A nanobody against PTS sugar transporter subunit IIA

The target was PTS sugar transporter subunit IIA from Planctomycetia.

Target sequence: MTSQKSFVPDLRIARLNATNRDDALREISMFIAKELRWTRRQRNSLVDALIKREGLGSTGIGRGFAVPHAKIDWIEDCFTAMALAPGGIDFDALDRQPVYTIITIASPQSEQGHHVRLLERVSHSLLWSGHSPA

Starting nanobody, numbered sequentially rather than by an antibody scheme: QVQLVETGGGLVQAGGSLRLSCAASGNISSIMIMGWFRQAPGKQRELVAAITVLGATGYADSVKGRFTISRDNTKGSVYLQMNSLKPEDTAVYYCAAKLWDSDTLEYDYWGRGTQVTVSS

Here is the predicted structure of the unmutated complex.
């Protein structure tokens, strides 16, 4: 048994139009809400949660990746979306490099251990990929 | 719950080198960033270097080119190689961890610190 399992997102967004972090989070949230048939209020709540979390410390973790994430209270299962930003977006990453791949994670409020395990799985998959995101 | 233990501090002459180690234990998969901070007597604690789970690093301007942060994912250890040490590097050095689900601007867990003293 190996721990090198591939990560497969629930939604793939081939190319973002956004050119900055907050607009990227809004655009990603619009795609998620459309796909999951969320209300406008639910979509806006995700946007607010992602921006709030990002303000407590960038999720730009290097190699052109960011992992914005938030806990929300109207879903029962974790949801993941992978979005590509070929032009690069400034996420205020520690290494000061642009982000080209954004993996957004939404988790139910009541699933504390599940949220952390999903973040670990995503980061582990990125580490083991060994490839540039661009 | 994460526990952090620093080792490797000591007394060294200016121009010398030290390597600090930080062993992390507990729920280490929850860690997004590990960092080294220092606090000199009478001064505010300051970030010296940090490293993400993907190996991206950042440094304070005062240590760039002299200090190197690295990590061993298999052991949960983080290291700070300190070269060309100066008396102004004298401080207590702290290892710290910021979690994925942190809800503050501060790092979530801190070690007890290790003293580094650089004599002229």
């Amino acid at each position: 048994m190996t721990s090198q399992k591939s990560f497969v997102p629930d939604l793939r967004i081939a190319r973002l139009n956004a050119t900055n972090r907050d607009d990227a989070l809004r655009e990603i949230s619009m795609f998620i809400a459309k796909e999951l048939r969320w209300t406008r209020r639910q979509r806006n709540s995700l946007v607010d949660a992602l921006i709030k979390r990002e303000g407590l410390g960038s999720t730009g973790i290097g190699r052109g990746f960011a992992v914005p994430h938030a806990k929300i209270d109207w879903i029962e299962d974790c949801f993941t979306a992978m979005a590509l930003a070929p032009g690069g977006i400034d996420f205020d990453a520690l290494d000061r490099q642009p982000v080209y791949t954004i993996i957004t994670i939404a988790s139910p409020q009541s699933e504390q251990g599940h949220h952390v395990r999903l973040l670990e799985r995503v980061s582990h998959s990125l580490l083991w990929s060994g490839h540039s995101p661009a | 719950q994460v526990q952090l233990v620093e080792t490797g501090g000591g007394l060294v002459q200016a121009g010398g080198s030290l390597r600090l180690s930080c062993a992390a234990s507990g729920n280490i998969s929850s860690i997004m960033i590990m960092g080294w901070f220092r606090q000199a007597p009478g001064k505010q604690r300051e970030l010296v270097a940090a490293i993400t789970v993907l190996g991206a690093t950042g440094y304070a301007d005062s240590v760039k080119g002299r200090f190197t942060i690295s990590r061993d994912n298999t052991k949960g250890s983080v290291y700070l190689q300190m070269n060309s040490l100066k008396p102004e590097d004298t401080a207590v050095y702290y290892c710290a961890a910021k979690l994925w689900d942190s809800d503050t601007l501060e790092y979530d867990y801190w070690g007890r610190g290790t003293q580094v003293t650089v004599s002229s």

All structures, and all verdicts on whether a mutation helped, hurt or preserved binding, came from computation rather than measurement.

The first candidate changed the nanobody's tryptophan 100 to leucine. This CDR3 residue lay against the target's Ile61, Val67, His69 and Leu119, and its backbone hydrogen-bonded to Arg53 and His69. Predicted binding was sharply reduced. No reliable complex emerged, probably because leucine could not cover the surface that the broad indole ring had.

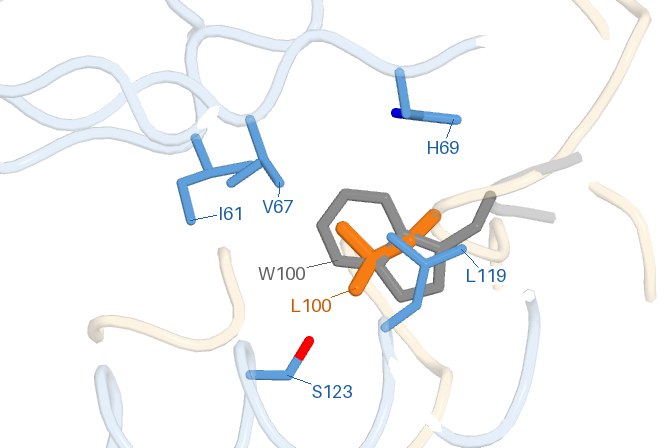
Tryptophan 100 to leucine near Ile61, Val67, His69 and Leu119, with the old side chain gray, the new one orange and target residues blue. The close-ups each come from a single predicted structure, whose polar contacts are dashed; the text goes by what most predictions agree on, which may be fewer bonds.

The next candidate combined alanine 56 to glycine, in CDR2, with serine 102 to glutamate, in CDR3. Ala56 rested on the target's Asp95, while Ser102 only grazed its Arg53 and Leu56. The pair was predicted to be very damaging. The binding position became uncertain, and either a looser loop or the added charge could have been responsible.

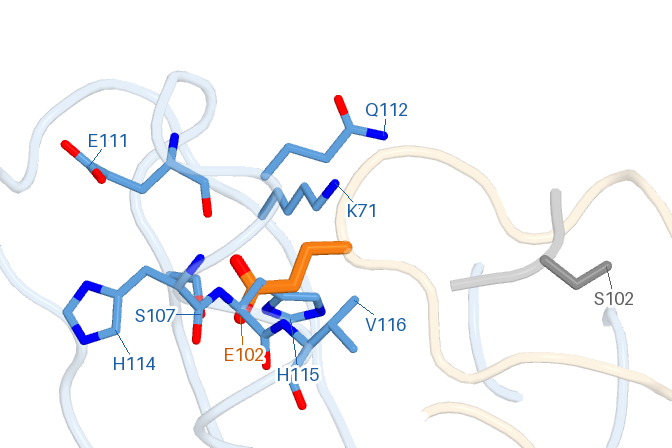
Serine 102 to glutamate, overlaid on the parent's pose, near the target's Lys71, Gln112 and His115.

Then came alanine 56 to proline with threonine 57 to asparagine. Beside the alanine's contact with the target's Asp95, Thr57 brushed Leu94 and Asp95. Predicted affinity fell steeply. The complex could not be placed with confidence; proline may have distorted CDR2, but its effect was not isolated.

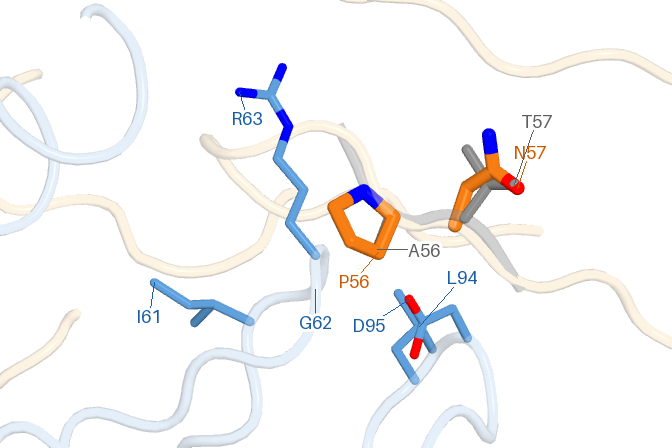
Alanine 56 to proline and threonine 57 to asparagine, overlaid on the parent's pose, near the target's Gly62, Leu94 and Asp95.

Another candidate changed lysine 98 to arginine, in CDR3, where the lysine donated a hydrogen bond to the backbone of the target's Leu56. It was predicted to bind worse. The nanobody took a different pose, with Arg98 against the target's Phe31 and in a salt bridge with Glu35. The original site apparently needed lysine's particular shape as well as its charge.

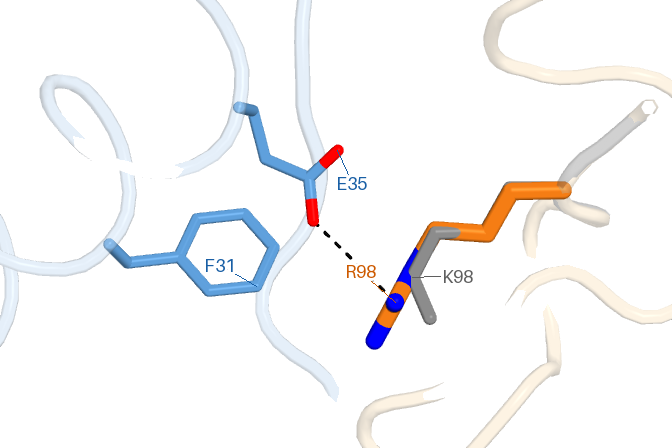
Lysine 98 to arginine, with the old binder overlaid on the new pose, near the target's Phe31 and Glu35.

Lysine 98 to serine was paired with aspartate 101 to glycine. The lysine held the target's Leu56 backbone, and Asp101 lay at the fringe of its Lys71, His115 and Val116. The result was a large predicted loss, with no dependable pose. Serine was probably too short to replace lysine's hydrogen bond, though the glycine may also have contributed.

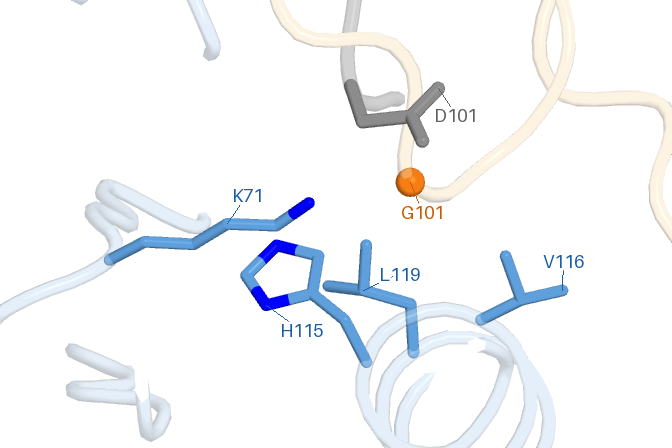
Aspartate 101 to glycine near the target's Lys71, His115 and Val116.

Next was alanine 50 to leucine, at a CDR2 position touching the target's Leu94. Predicted binding was greatly reduced, and no convincing arrangement was found. Although leucine is a natural hydrophobic partner for leucine, there was probably no room for it.

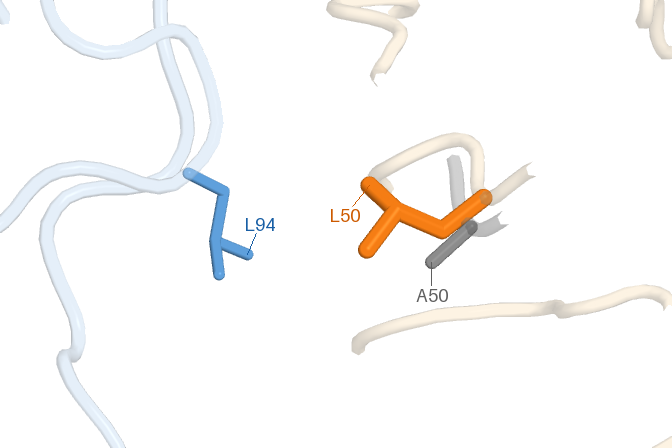
Alanine 50 to leucine beside the target's Leu94.

The following candidate changed threonine 52 to serine. This CDR2 threonine hydrogen-bonded to the backbone of the target's Ile61 and leaned on Ile61 and Leu94. Predicted affinity rose substantially, and this became the parent sequence. Ser52 kept the hydrogen bond and the packing on Ile61, but left Leu94. Elsewhere, the nanobody's Ala56 reached the target's Gly62, while its Ser29 and Ala50 lost contact with Glu120 and Leu94, respectively. Removing a methyl group may have let the loop settle better, although the contacts alone did not explain so large a gain.

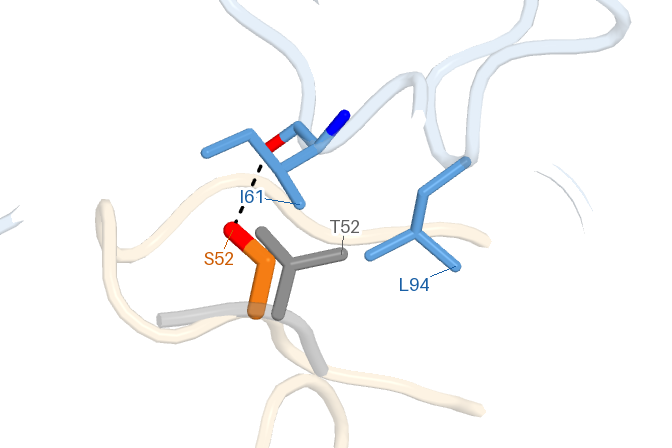
Threonine 52 to serine near the target's Ile61 and Leu94.

On this parent, tryptophan 100 to glutamine was combined with aspartate 101 to tryptophan. Trp100 still covered the target's Ile61, Val67, His69 and Leu119, while Asp101 skimmed His69 and Lys71. The candidate was predicted to bind far worse and had no trustworthy pose. A tryptophan one position along evidently could not substitute, and may itself have been an obstacle.

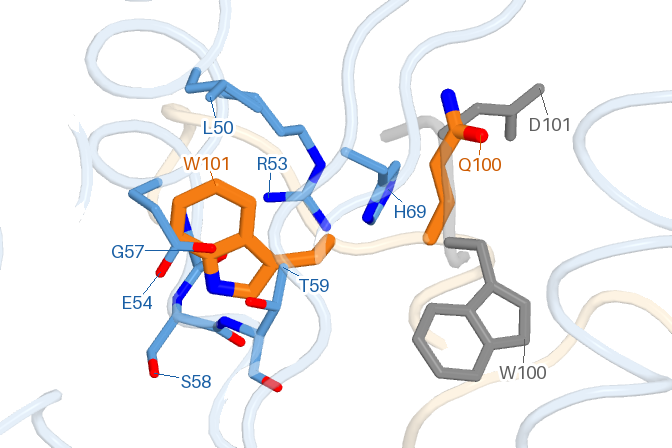
Tryptophan 100 to glutamine and aspartate 101 to tryptophan, overlaid on the parent's pose, near the target's Arg53, Thr59 and His69.

Then aspartate 103 to threonine altered a CDR3 residue that only brushed the target's Leu56. Predicted binding was essentially unchanged, and the parent sequence stayed. Thr103 remained just as peripheral, which probably explained the tolerance. A hydrogen bond appeared between the nanobody's Asp101 and the target's His115, without evident benefit.

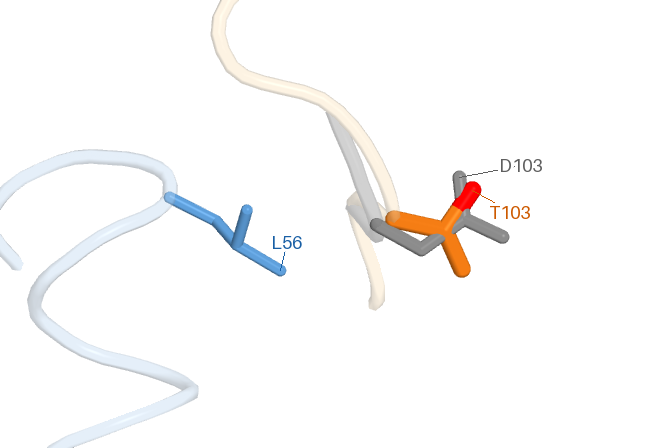
Aspartate 103 to threonine beside the target's Leu56.

Methionine 32 to isoleucine, in CDR1, came with leucine 54 to proline, in CDR2. Met32 contacted the target's Thr59 and Ile61. Leu54 nestled among its Ile61, Phe65, Ser123, Leu126 and Leu127, with a backbone hydrogen bond to Arg63. Together the mutations were predicted to be severely damaging, leaving the pose unresolved. Either could have spoiled the packing around Ile61, and proline also restricts the backbone.

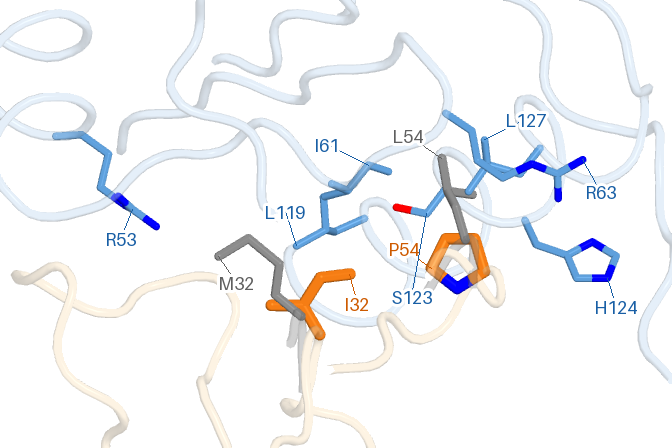
Leucine 54 to proline and methionine 32 to isoleucine near the target's Ile61, Arg63, Ser123 and Leu127.

Leucine 54 to phenylalanine was tried alone, in that same largely hydrophobic pocket by the target's Ile61, Phe65, Leu126 and Leu127. Predicted affinity dropped sharply. No credible complex formed, suggesting that the pocket selected for shape and could not accept a larger, flat ring.

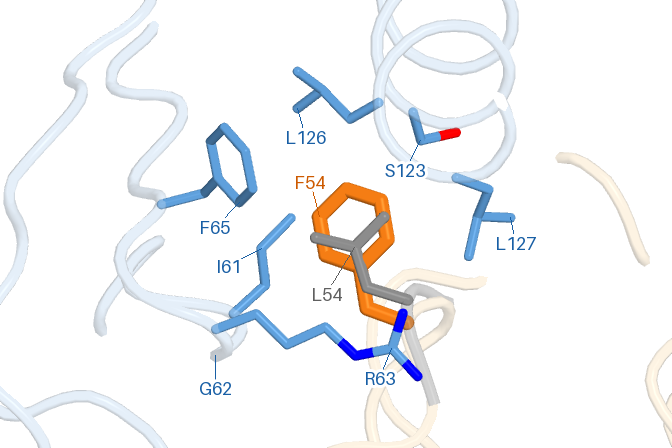
Leucine 54 to phenylalanine near the target's Ile61, Phe65, Leu126 and Leu127.

The next candidate joined glycine 58 to asparagine, in CDR2, with aspartate 103 to threonine. Gly58 scarcely reached the target's Leu94, and Asp103 scarcely reached its Leu56. The result was a large predicted gain, and both mutations entered the parent sequence. Asn58 lay against Leu94 and hydrogen-bonded to its backbone, while Thr103 stayed peripheral. The nanobody's Ile33 also met Leu94, its Ser29 regained Glu120, and its Asp101 bonded to His115. Since Thr103 alone had been neutral, Asn58 probably supplied the gain by securing the target's Leu94 loop.

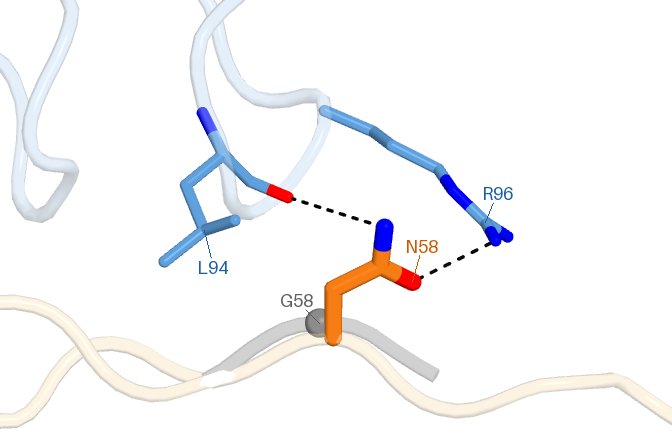
Glycine 58 to asparagine near the target's Leu94 and Arg96.

Tryptophan 100 to phenylalanine followed, at the position spanning the target's Ile61, Val67, His69 and Leu119. Predicted binding was reduced. Phe100 kept the backbone hydrogen bonds and most of the packing but no longer reached Ile61, and the nanobody's Met32 lost the target's Thr59. An aromatic ring seemed to preserve the pose where leucine had not, but filling the site apparently took tryptophan.

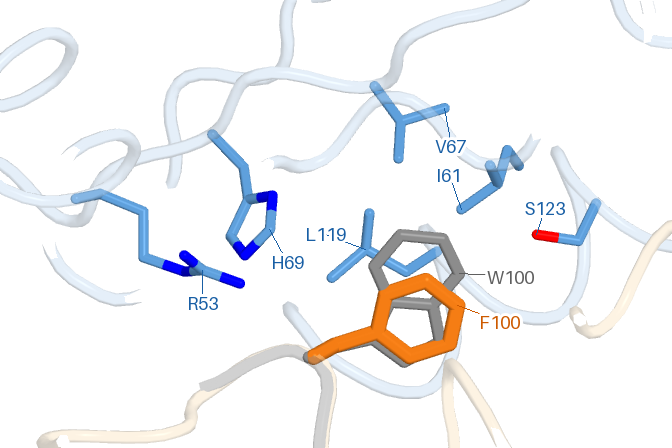
Tryptophan 100 to phenylalanine near the target's Ile61, Val67, His69 and Leu119.

Another candidate combined leucine 54 to arginine with alanine 56 to serine. Leu54 occupied its pocket by the target's Phe65, and Ala56 sat against its Gly62 and Asp95. This was predicted to bind much worse, with no well-defined pose. Burying a charge in a hydrophobic pocket was a likely cause, though the serine was not tested separately.

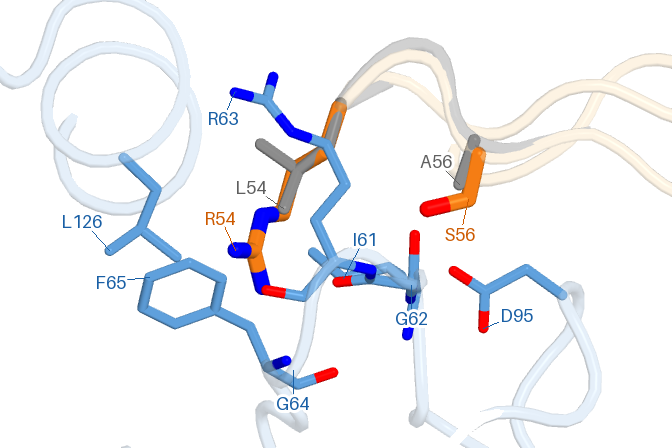
Leucine 54 to arginine and alanine 56 to serine, overlaid on the parent's pose, near the target's Ile61, Phe65 and Asp95.

Serine 52 to asparagine was tested with threonine 103 to phenylalanine. Ser52 hydrogen-bonded to the target's Ile61 backbone, and Thr103 lightly touched its Leu56. Predicted affinity fell heavily, and the docking became unreliable. Crowding at position 52 would fit the earlier preference for serine over threonine, but the bulky phenylalanine could also have interfered.

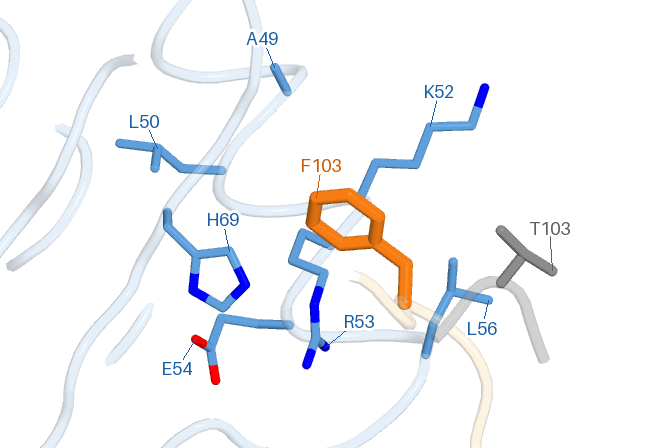
Serine 52 is not featured in this view of threonine 103 to phenylalanine, overlaid on the parent's pose, near the target's Arg53, Leu56 and His69.

Lysine 98 to valine came with threonine 104 to alanine. Lys98 bonded to the backbone of the target's Leu56, which Thr104 only grazed. The pair was predicted to be highly damaging and gave no settled pose. Valine's side chain cannot donate a hydrogen bond, a plausible cause, although the alanine's share remained unknown.

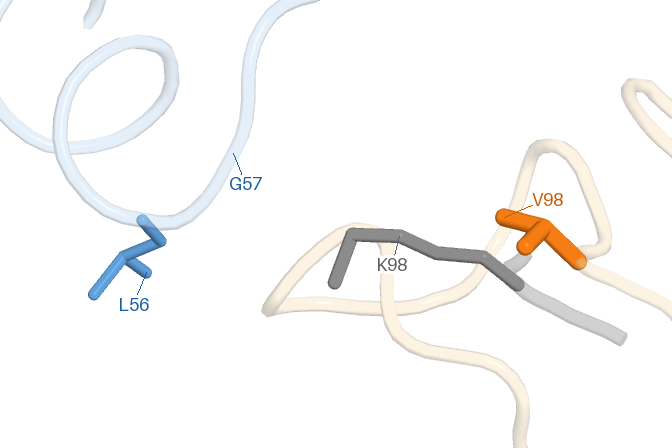
Lysine 98 to valine near the target's Leu56 and Gly57.

The best design therefore carried threonine 52 to serine, glycine 58 to asparagine and aspartate 103 to threonine. It was predicted to bind far better than the starting nanobody, with a confidently modelled interface.

Final sequence: QVQLVETGGGLVQAGGSLRLSCAASGNISSIMIMGWFRQAPGKQRELVAAISVLGATNYADSVKGRFTISRDNTKGSVYLQMNSLKPEDTAVYYCAAKLWDSTTLEYDYWGRGTQVTVSS

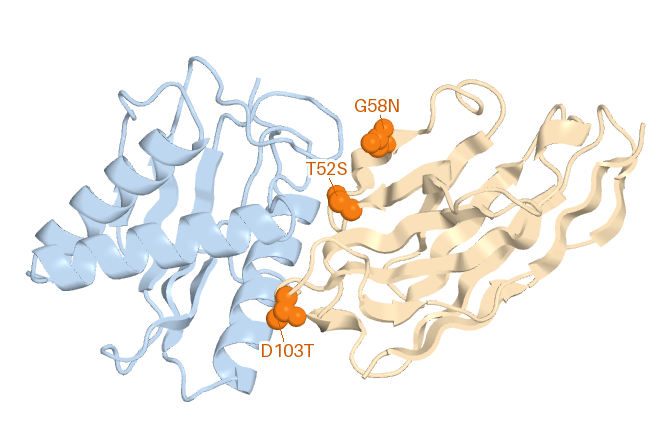
The final complex, with the target pale blue, the nanobody pale orange and side chains differing from the start as orange spheres.

For this target, the predictions favored two closely fitted hydrophobic anchors on the binder: tryptophan at 100, across the target's Ile61, Val67, His69 and Leu119, and leucine at 54, among its Ile61, Phe65, Leu126 and Leu127. Around them, they favored side chains that hydrogen-bonded to the target's backbone: a small serine at 52 for Ile61, asparagine at 58 for Leu94, and lysine at 98 for Leu56. The binder's Met32 added packing, and its Asp101 formed a salt bridge with the target's Lys71 and a hydrogen bond with His115, though neither residue was tested alone. Position 103 accepted aspartate or threonine. The predictions argued against shrinking the binder's Trp100, enlarging Ala50 or replacing Leu54 or Lys98, and, less certainly, against disturbing Ala56 or adding bulk at 52.